A glutamine on a helix of the target, the UspA domain protein from Nitrosotalea, sat where the CDR1 and CDR2 loops of a 114-residue nanobody met its surface. Around it lay a largely helical site with both charged and hydrophobic side chains. All structures and binding effects described here were computed, and none was measured.

Target sequence: MFKHIFVPYDGSNYSKHAFQVALEIATKFGSKITLVTCLFRPPEDESFYISEHIKNMDSLKNNAIIDLARLQEIAKVNKISADVHVMSCNSAVEALTTFANSNKVDLIVMGTRGNTGFKPLLLGSVSIGVSQHATCPILLVK

Starting nanobody: QVQLQESGGGLVQAGGSLRLSCAASGSISSDDWVGWYRQAPGKQREFVAISLSLQNVYAGSVKGRFTISRDNAKNTVYLQMNSLEPEDTAVYYCNVDSDYGDYWGQGTQVTVSA

The two are predicted to dock like this:
Amino acid sequence: MFKHIFVPYDGSNYSKHAFQVALEIATKFGSKITLVTCLFRPPEDESFYISEHIKNMDSLKNNAIIDLARLQEIAKVNKISADVHVMSCNSAVEALTTFANSNKVDLIVMGTRGNTGFKPLLLGSVSIGVSQHATCPILLVK
Amino acid sequence: QVQLQESGGGLVQAGGSLRLSCAASGSISSDDWVGWYRQAPGKQREFVAISLSLQNVYAGSVKGRFTISRDNAKNTVYLQMNSLEPEDTAVYYCNVDSDYGDYWGQGTQVTVSA
Repeated sequence: MFKHIFVPYDGSNYSKHAFQVALEIATKFGSKITLVTCLFRPPEDESFYISEHIKNMDSLKNNAIIDLARLQEIAKVNKISADVHVMSCNSAVEALTTFANSNKVDLIVMGTRGNTGFKPLLLGSVSIGVSQHATCPILLVK
Repeated sequence: QVQLQESGGGLVQAGGSLRLSCAASGSISSDDWVGWYRQAPGKQREFVAISLSLQNVYAGSVKGRFTISRDNAKNTVYLQMNSLEPEDTAVYYCNVDSDYGDYWGQGTQVTVSA
């Protein structure tokens, strides 16, 4: 029974579609949703931009929190409990699969691609990697 | 870069109707999320209605009275507001959340008098 649905979210229309599908499933099964955004760290450069890099990450984190709060309000209107998290990630596949396993997620609903997905491919690298390493069912949404 | 311009606000008596329009300077995809938010004096901006790609979602306080729609050929988003109440008085903001960015209009005032 799908009681805890995990939705990776990166702001792309693919992840928006995944969230909409997750809402429908959660309504049918009485599930809660956990939304996660991974923020990728740029390659570290110790010399010029350490303070600017820190400010950029704080700004990106704040923007992601605001975006996830909108999704949380949409879930609330549909009477679905949604927890939201923003993580700083070196590997999206590793971070998402570790988070899902640690939080006892029983369904992952995610987009086939993300913001940087290469369109001639049917699946992006993150969705392929999560599919290969997840320990629960995964639903890929186009 | 998309620019959004709201129109259709104004003064209306309680029980009346208004139709807000939001013109976008660029294309709105059917996959983009489009929405309306409002902010009353001294309050935080609140969700009113969002057209997701698969469904529309409304705040509980406006459900059944307000209808969001869009005309993608005209790059325009609408909010039909019926059975208006004084508590609906606010500045109404149009929002388009696309793959290219999250865009907001400047707002249009709606005032509902008793």

Residues are numbered sequentially along each chain, without an antibody numbering scheme. All mutations were in the nanobody. Each candidate was built on and compared with the current lead, initially the starting design.

## Candidate 1: Asp31Leu and Trp33Ile

Asp31Leu and Trp33Ile, both in CDR1, made predicted binding much weaker. Asp31 had hydrogen-bonded to target His17 and rested against Asn13, while Trp33 had covered target Lys16, Phe19, Gln20, Leu71 and Ile74. Leucine cannot form that bond and isoleucine offers less surface, so either could be responsible. The candidate had no reliable modelled pose.

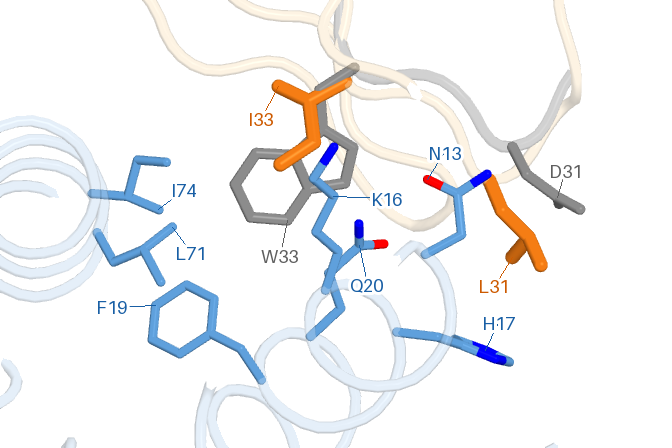
Asp31Leu and Trp33Ile near target Asn13, His17, Gln20 and Ile74, with old side chains in gray, new ones in orange and target residues in blue. Here and below, any dashes link polar atoms that lie close in one sampled model; some don't hold up in repeat predictions, and the text doesn't count them.

## Candidate 2: Leu52Trp and Asp99Leu

Leu52Trp in CDR2 with Asp99Leu in CDR3 was predicted to be highly damaging. Leu52 had lain against target Gln20 and Ile74, and Asp99 had hydrogen-bonded to the backbone of target Asn13. Crowding at the first position or loss of polarity at the second may explain why no dependable pose emerged.

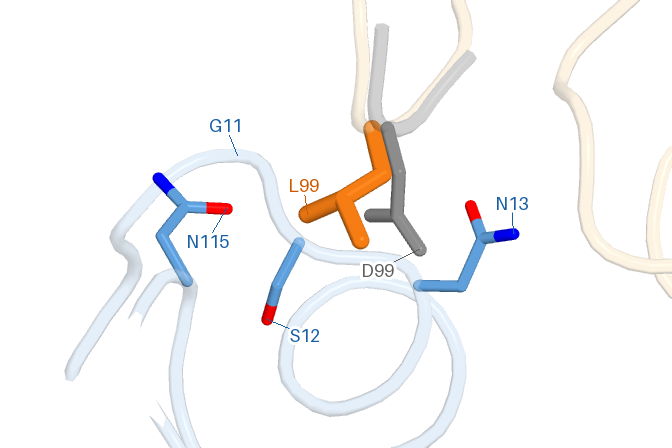
Asp99Leu, overlaid on the earlier design's pose, near target Gly11, Ser12, Asn13 and Asn115.

## Candidate 3: Leu52Phe and Leu54Val

With Leu52Phe and Leu54Val in CDR2, predicted binding was far weaker. Both leucines had touched target Gln20, and the backbone of Leu54 had hydrogen-bonded to it. The replacements stayed hydrophobic, so altered shape may have been the problem, but the complex was too uncertain to show this.

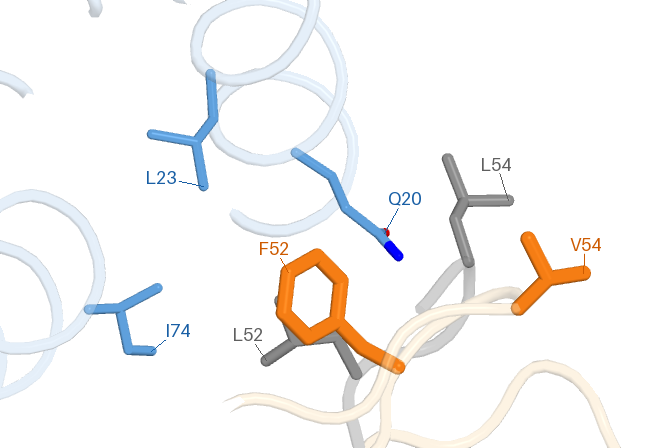
Leu52Phe and Leu54Val beside target Gln20, Leu23 and Ile74.

## Candidate 4: Gln55His

Gln55His in CDR2 was predicted to be damaging. Gln55 had only grazed target Gln20 and Asn78, and the histidine variant could not be placed with confidence. Such light contacts did not explain the result.

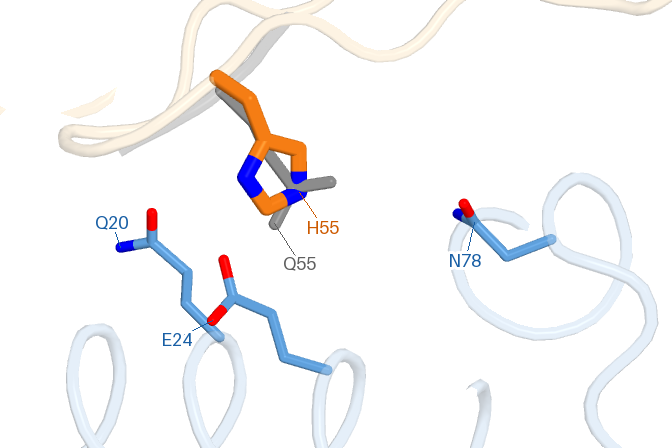
Gln55His near target Gln20, Glu24 and Asn78.

## Candidate 5: Leu54Tyr

Leu54Tyr gave weaker predicted binding. The leucine had met target Gln20 through both backbone and side chain. A large, rigid ring may have fitted this CDR2 position poorly, although no trustworthy pose was available to check.

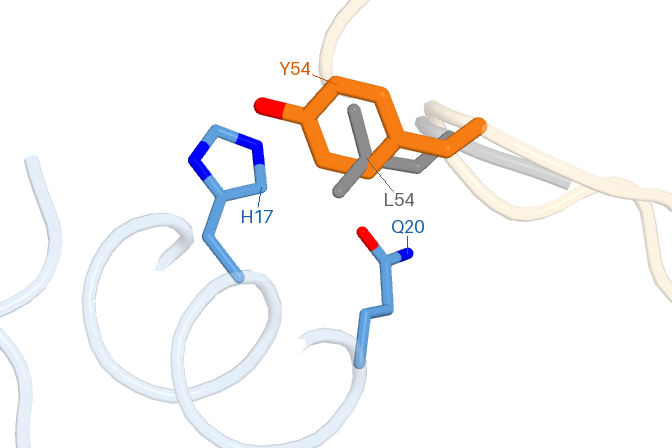
Leu54Tyr beside target His17 and Gln20.

## Candidate 6: Tyr58Asn and Asp99Arg

Tyr58Asn in CDR2 and Asp99Arg in CDR3 together were predicted to be severely damaging. Tyr58 had just brushed target Val77, whereas Asp99 had bonded to the backbone of target Asn13. Arginine reverses the charge and cannot accept a hydrogen bond as aspartate does. That was a plausible cause, but the mutations were not separated and the binding mode was unresolved.

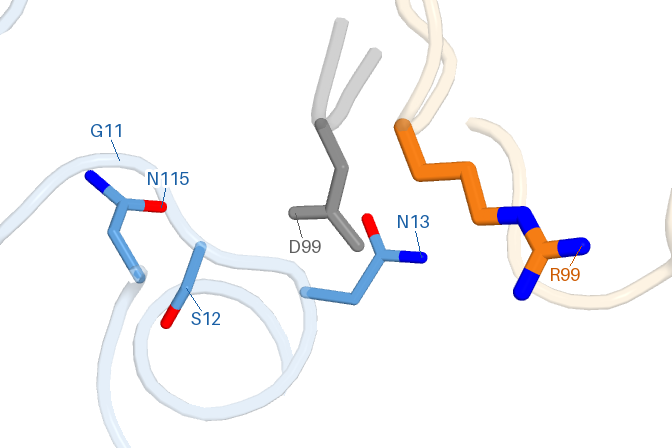
Asp99Arg near target Gly11, Ser12, Asn13 and Asn115.

## Candidate 7: Asp32Gly

Predicted binding was much weaker with Asp32Gly, and no credible pose remained. In CDR1, Asp32 had hydrogen-bonded to target Asn13. Glycine removes the charged side chain and makes a backbone more flexible, and either effect could have unsettled the loop.

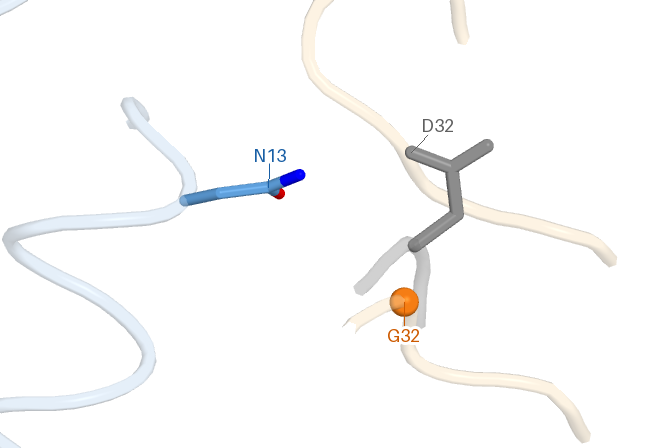
Asp32Gly beside target Asn13.

## Candidate 8: Leu52Ile and Tyr58Val

The CDR2 pair Leu52Ile and Tyr58Val was predicted to be damaging. Isoleucine matches leucine in size but branches nearer the backbone, which may have spoiled the fit against target Gln20 and Ile74. Valine also removed the ring near target Val77. With the pose uncertain, neither could be singled out.

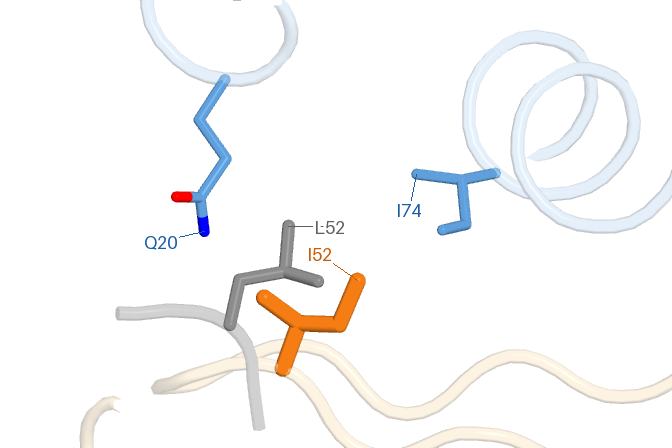
Leu52Ile beside target Gln20 and Ile74.

## Candidate 9: Ser53Asp and Ser98Gln

Ser53Asp in CDR2 plus Ser98Gln in CDR3 left predicted binding far weaker. Ser53 had hydrogen-bonded to target His17 and Gln20, while Ser98 had scarcely reached target Lys16. Aspartate is larger than serine and lacks its donor hydroxyl, so it may have disrupted those bonds. The pair yielded no reliable pose.

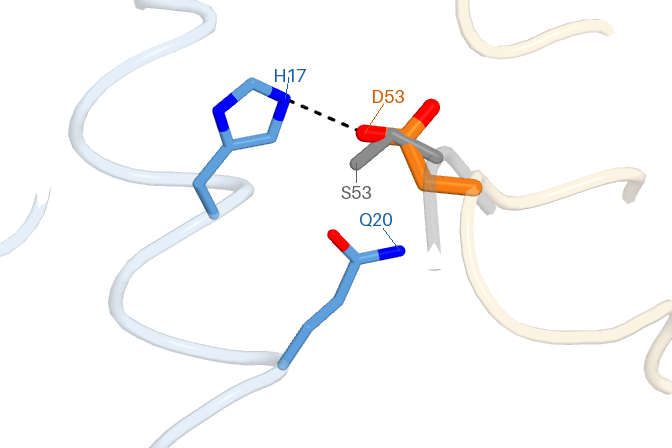
Ser53Asp beside target His17 and Gln20.

## Candidate 10: Ile50Tyr and Tyr58Phe

Ile50Tyr and Tyr58Phe in CDR2 were predicted to be tolerated, with little overall change. Tyr50 kept the isoleucine's contact with target Ile74 and also lay against and hydrogen-bonded to target Arg70. Phe58, like the tyrosine, only skimmed target Val77.

Elsewhere, nanobody Val57 lost its packing on target Val77, and nanobody Asp97 came close to the like-charged target Asp67. These costs may have offset the new bond, and the mutations were not kept.

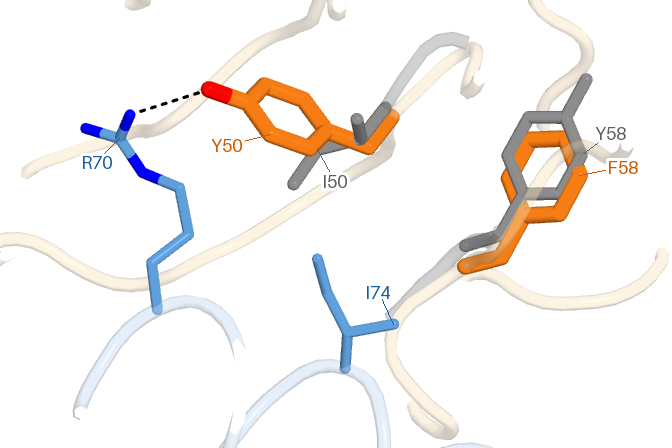
Ile50Tyr and Tyr58Phe, with target Arg70 and Ile74.

## Candidate 11: Asp32Asn

Asp32Asn was predicted to be highly damaging. Asparagine has nearly the shape of aspartate and could in principle still bond to target Asn13, yet no convincing pose was found. Together with the glycine result, this suggested that the carboxylate itself mattered.

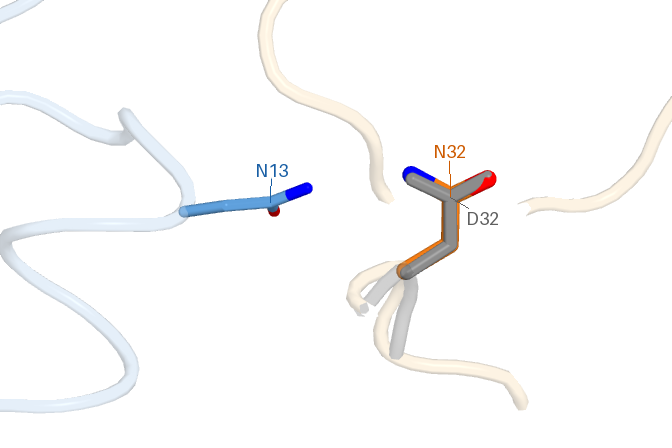
Asp32Asn, overlaid on the earlier design's pose, beside target Asn13.

## Candidate 12: Asp31Ser

Asp31Ser weakened predicted binding. Serine is shorter and uncharged, so it may have failed to replace the aspartate's contacts with target Asn13 and His17. The modelled complex was too doubtful to confirm this.

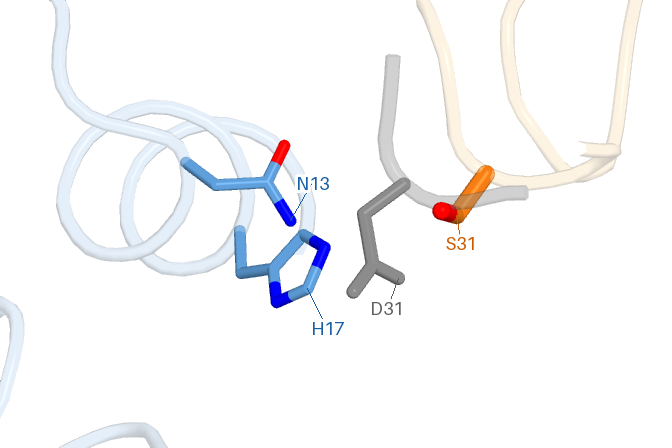
Asp31Ser beside target Asn13 and His17.

## Candidate 13: Tyr58Trp

Tyr58Trp left predicted binding about the same. Both rings made only glancing contact with target Val77, consistent with a position at the rim of the interface. Framework Tyr37 gained a hydrogen bond to target Arg70, while nanobody Val57 lost its packing on target Ile74. The starting design remained the current lead.

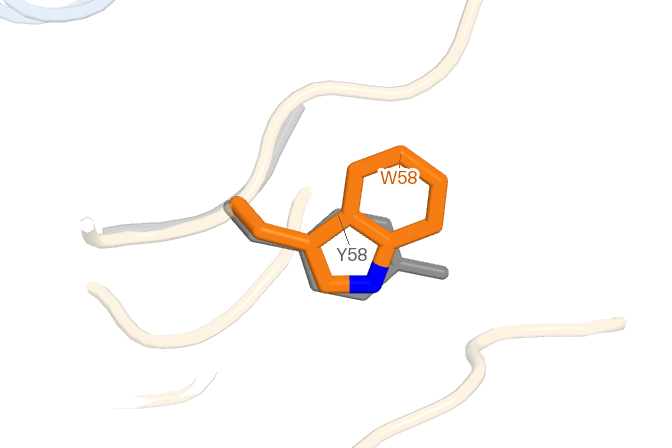
Tyr58Trp, with no target residue close enough to be drawn.

## Candidate 14: Asp97Tyr

Asp97Tyr in CDR3 was predicted to be advantageous. Asp97 had formed salt bridges with target Lys16 and Arg70. Tyrosine gave these up but kept the backbone hydrogen bond to Lys16, lay against Lys16, Asp67 and Arg70, and hydrogen-bonded to target Tyr9 and Asp67. A neutral polar residue may suit this patch of mixed charges better than an acid does.

Nanobody Asn95 also gained a hydrogen bond to target Arg70. Nanobody Asp32 lost its bond to target Asn13, suggesting that this bond alone did not account for the aspartate's importance. This candidate became the current lead.

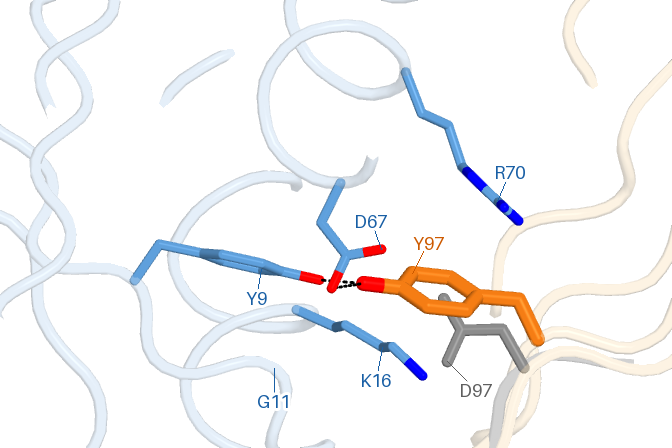
Asp97Tyr among target Tyr9, Gly11, Lys16, Asp67 and Arg70.

## Candidate 15: Asp31Asn and Leu52Ala

Adding Asp31Asn and Leu52Ala made predicted binding weaker. Asn31 rested on target Asn13 as the aspartate had in the current lead. Ala52, however, lost the leucine's contact with target Ile74 and hardly reached Gln20, and nanobody Leu54 lost its backbone bond to Gln20. Nanobody Asp32 regained its bond to Asn13. The contacts pointed to lost packing at position 52, though neither mutation was tested alone.

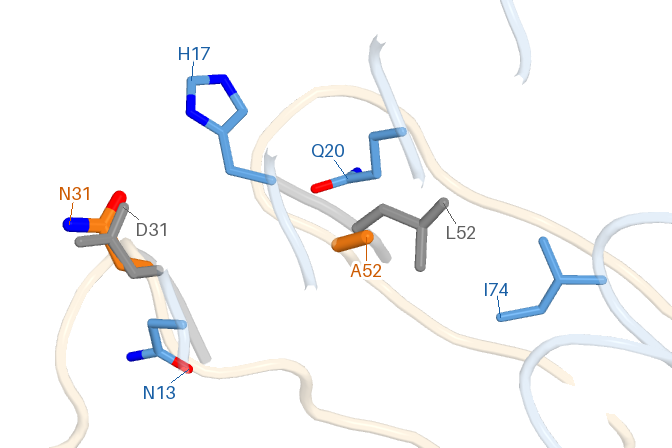
Asp31Asn and Leu52Ala near target Asn13, His17, Gln20 and Ile74.

## Candidate 16: Leu54Asn and Tyr97Asn

Combining Leu54Asn in CDR2 with Tyr97Asn in CDR3 gave stronger predicted binding. Asn54 still lay against target Gln20 and, in place of the leucine's backbone bond, hydrogen-bonded to both Gln20 and target Glu24. A small amide probably suits these polar neighbours. Asn97 gave up the tyrosine's contacts with target Tyr9 and Asp67, but hydrogen-bonded to target Lys16 and stayed against Lys16 and Arg70.

Elsewhere in the nanobody, Asp32 bonded to target Asn13 again and Trp33 gained a bond to target Gln20. Tyr37 replaced Asn95 as a hydrogen-bond partner of target Arg70. Neither mutation could be credited alone, and both were carried into the new current lead.

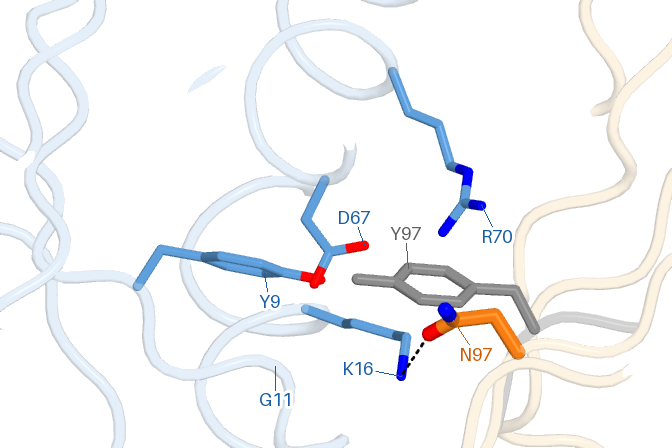
Tyr97Asn among target Tyr9, Gly11, Lys16, Asp67 and Arg70.

## Candidate 17: Asp31Tyr and Asn95Gln

Asp31Tyr in CDR1 with Asn95Gln in CDR3 was predicted to be severely damaging. In the current lead, Asp31 touched target Asn13 and hydrogen-bonded to His17, while Asn95 only grazed target Arg70. A bulky ring at position 31 may have disturbed those contacts, but the pose was unresolved and the longer glutamine could also have contributed.

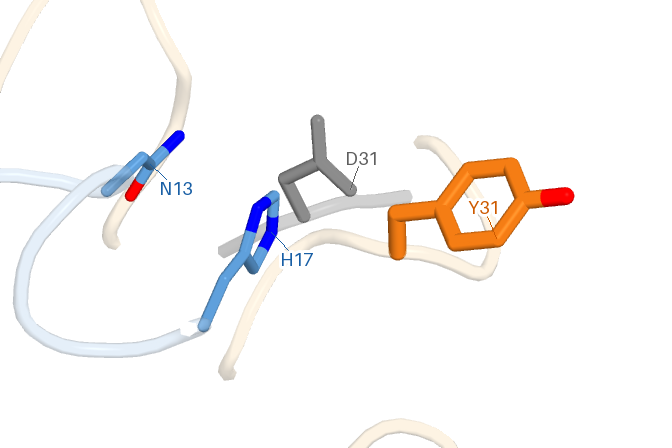
Asp31Tyr beside target Asn13 and His17.

## Candidate 18: Asp32Trp and Leu52Lys

With Asp32Trp and Leu52Lys, predicted binding was far weaker and no dependable pose emerged. Tryptophan removed the carboxylate that had bonded to target Asn13, and lysine put a charge where leucine had met the hydrophobic target Ile74. Either could have been costly.

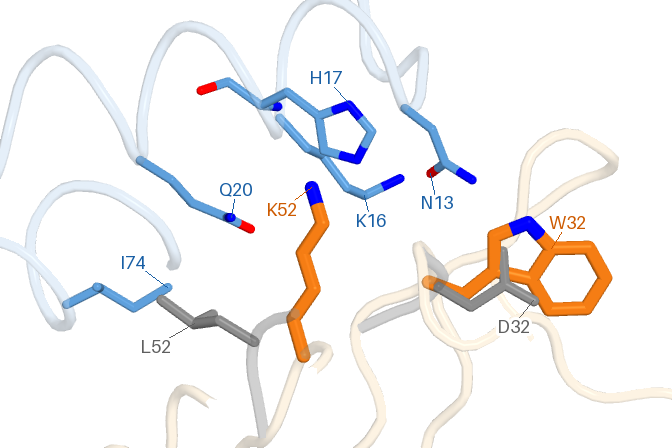
Leu52Lys and Asp32Trp, overlaid on the earlier design's pose, near target Asn13, Lys16, His17, Gln20 and Ile74.

## The resulting design

Candidate 16 was the best design overall, differing from the start by Leu54Asn and Asp97Asn. Its predicted binding was much stronger than that of the starting nanobody, and its interface was modelled with moderate confidence.

Final sequence: QVQLQESGGGLVQAGGSLRLSCAASGSISSDDWVGWYRQAPGKQREFVAISLSNQNVYAGSVKGRFTISRDNAKNTVYLQMNSLEPEDTAVYYCNVNSDYGDYWGQGTQVTVSA

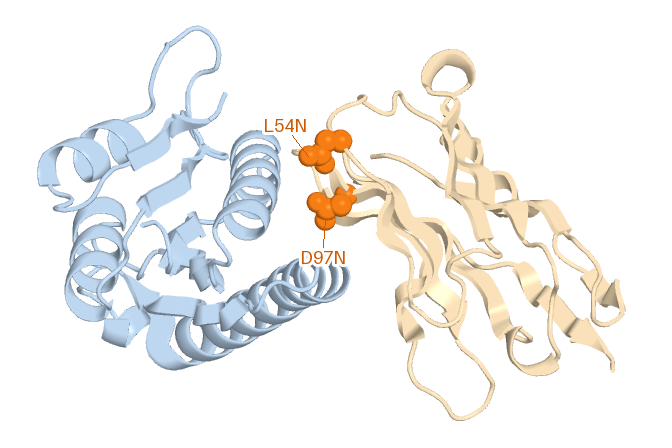
The whole final complex, with the target in pale blue, the nanobody in pale orange and the side chains that differ from the start as orange spheres.

## What the target wants from a binder

The predictions favored a hydrophobic centre with polar edges. Nanobody Trp33, Phe47, Ile50, Leu52 and Val57 together covered target Phe19, Leu71, Ile74 and Val77. Every candidate that replaced Trp33 or Leu52 had weaker predicted binding, although each carried a second mutation.

Around target Gln20 and Glu24, the models favored small hydrogen-bonding side chains, Ser53 and Asn54. Near target Asn13 and His17, they favored keeping the nanobody's aspartates at positions 31, 32 and 99, with direct evidence from single mutations at 31 and 32. Facing target Lys16 and Arg70, position 97 did better with a neutral polar residue: tyrosine on its own, or asparagine alongside Asn54. Nanobody Tyr37 and Asp102 added a hydrogen bond and a salt bridge to Arg70, though Asp102 also lay near the like-charged target Asp67.

The predictions argued against removing the CDR1 carboxylates, reshaping Leu52, or placing tyrosine at 54 or histidine at 55. Other aromatic rings at position 58 were tolerated but brought no predicted gain.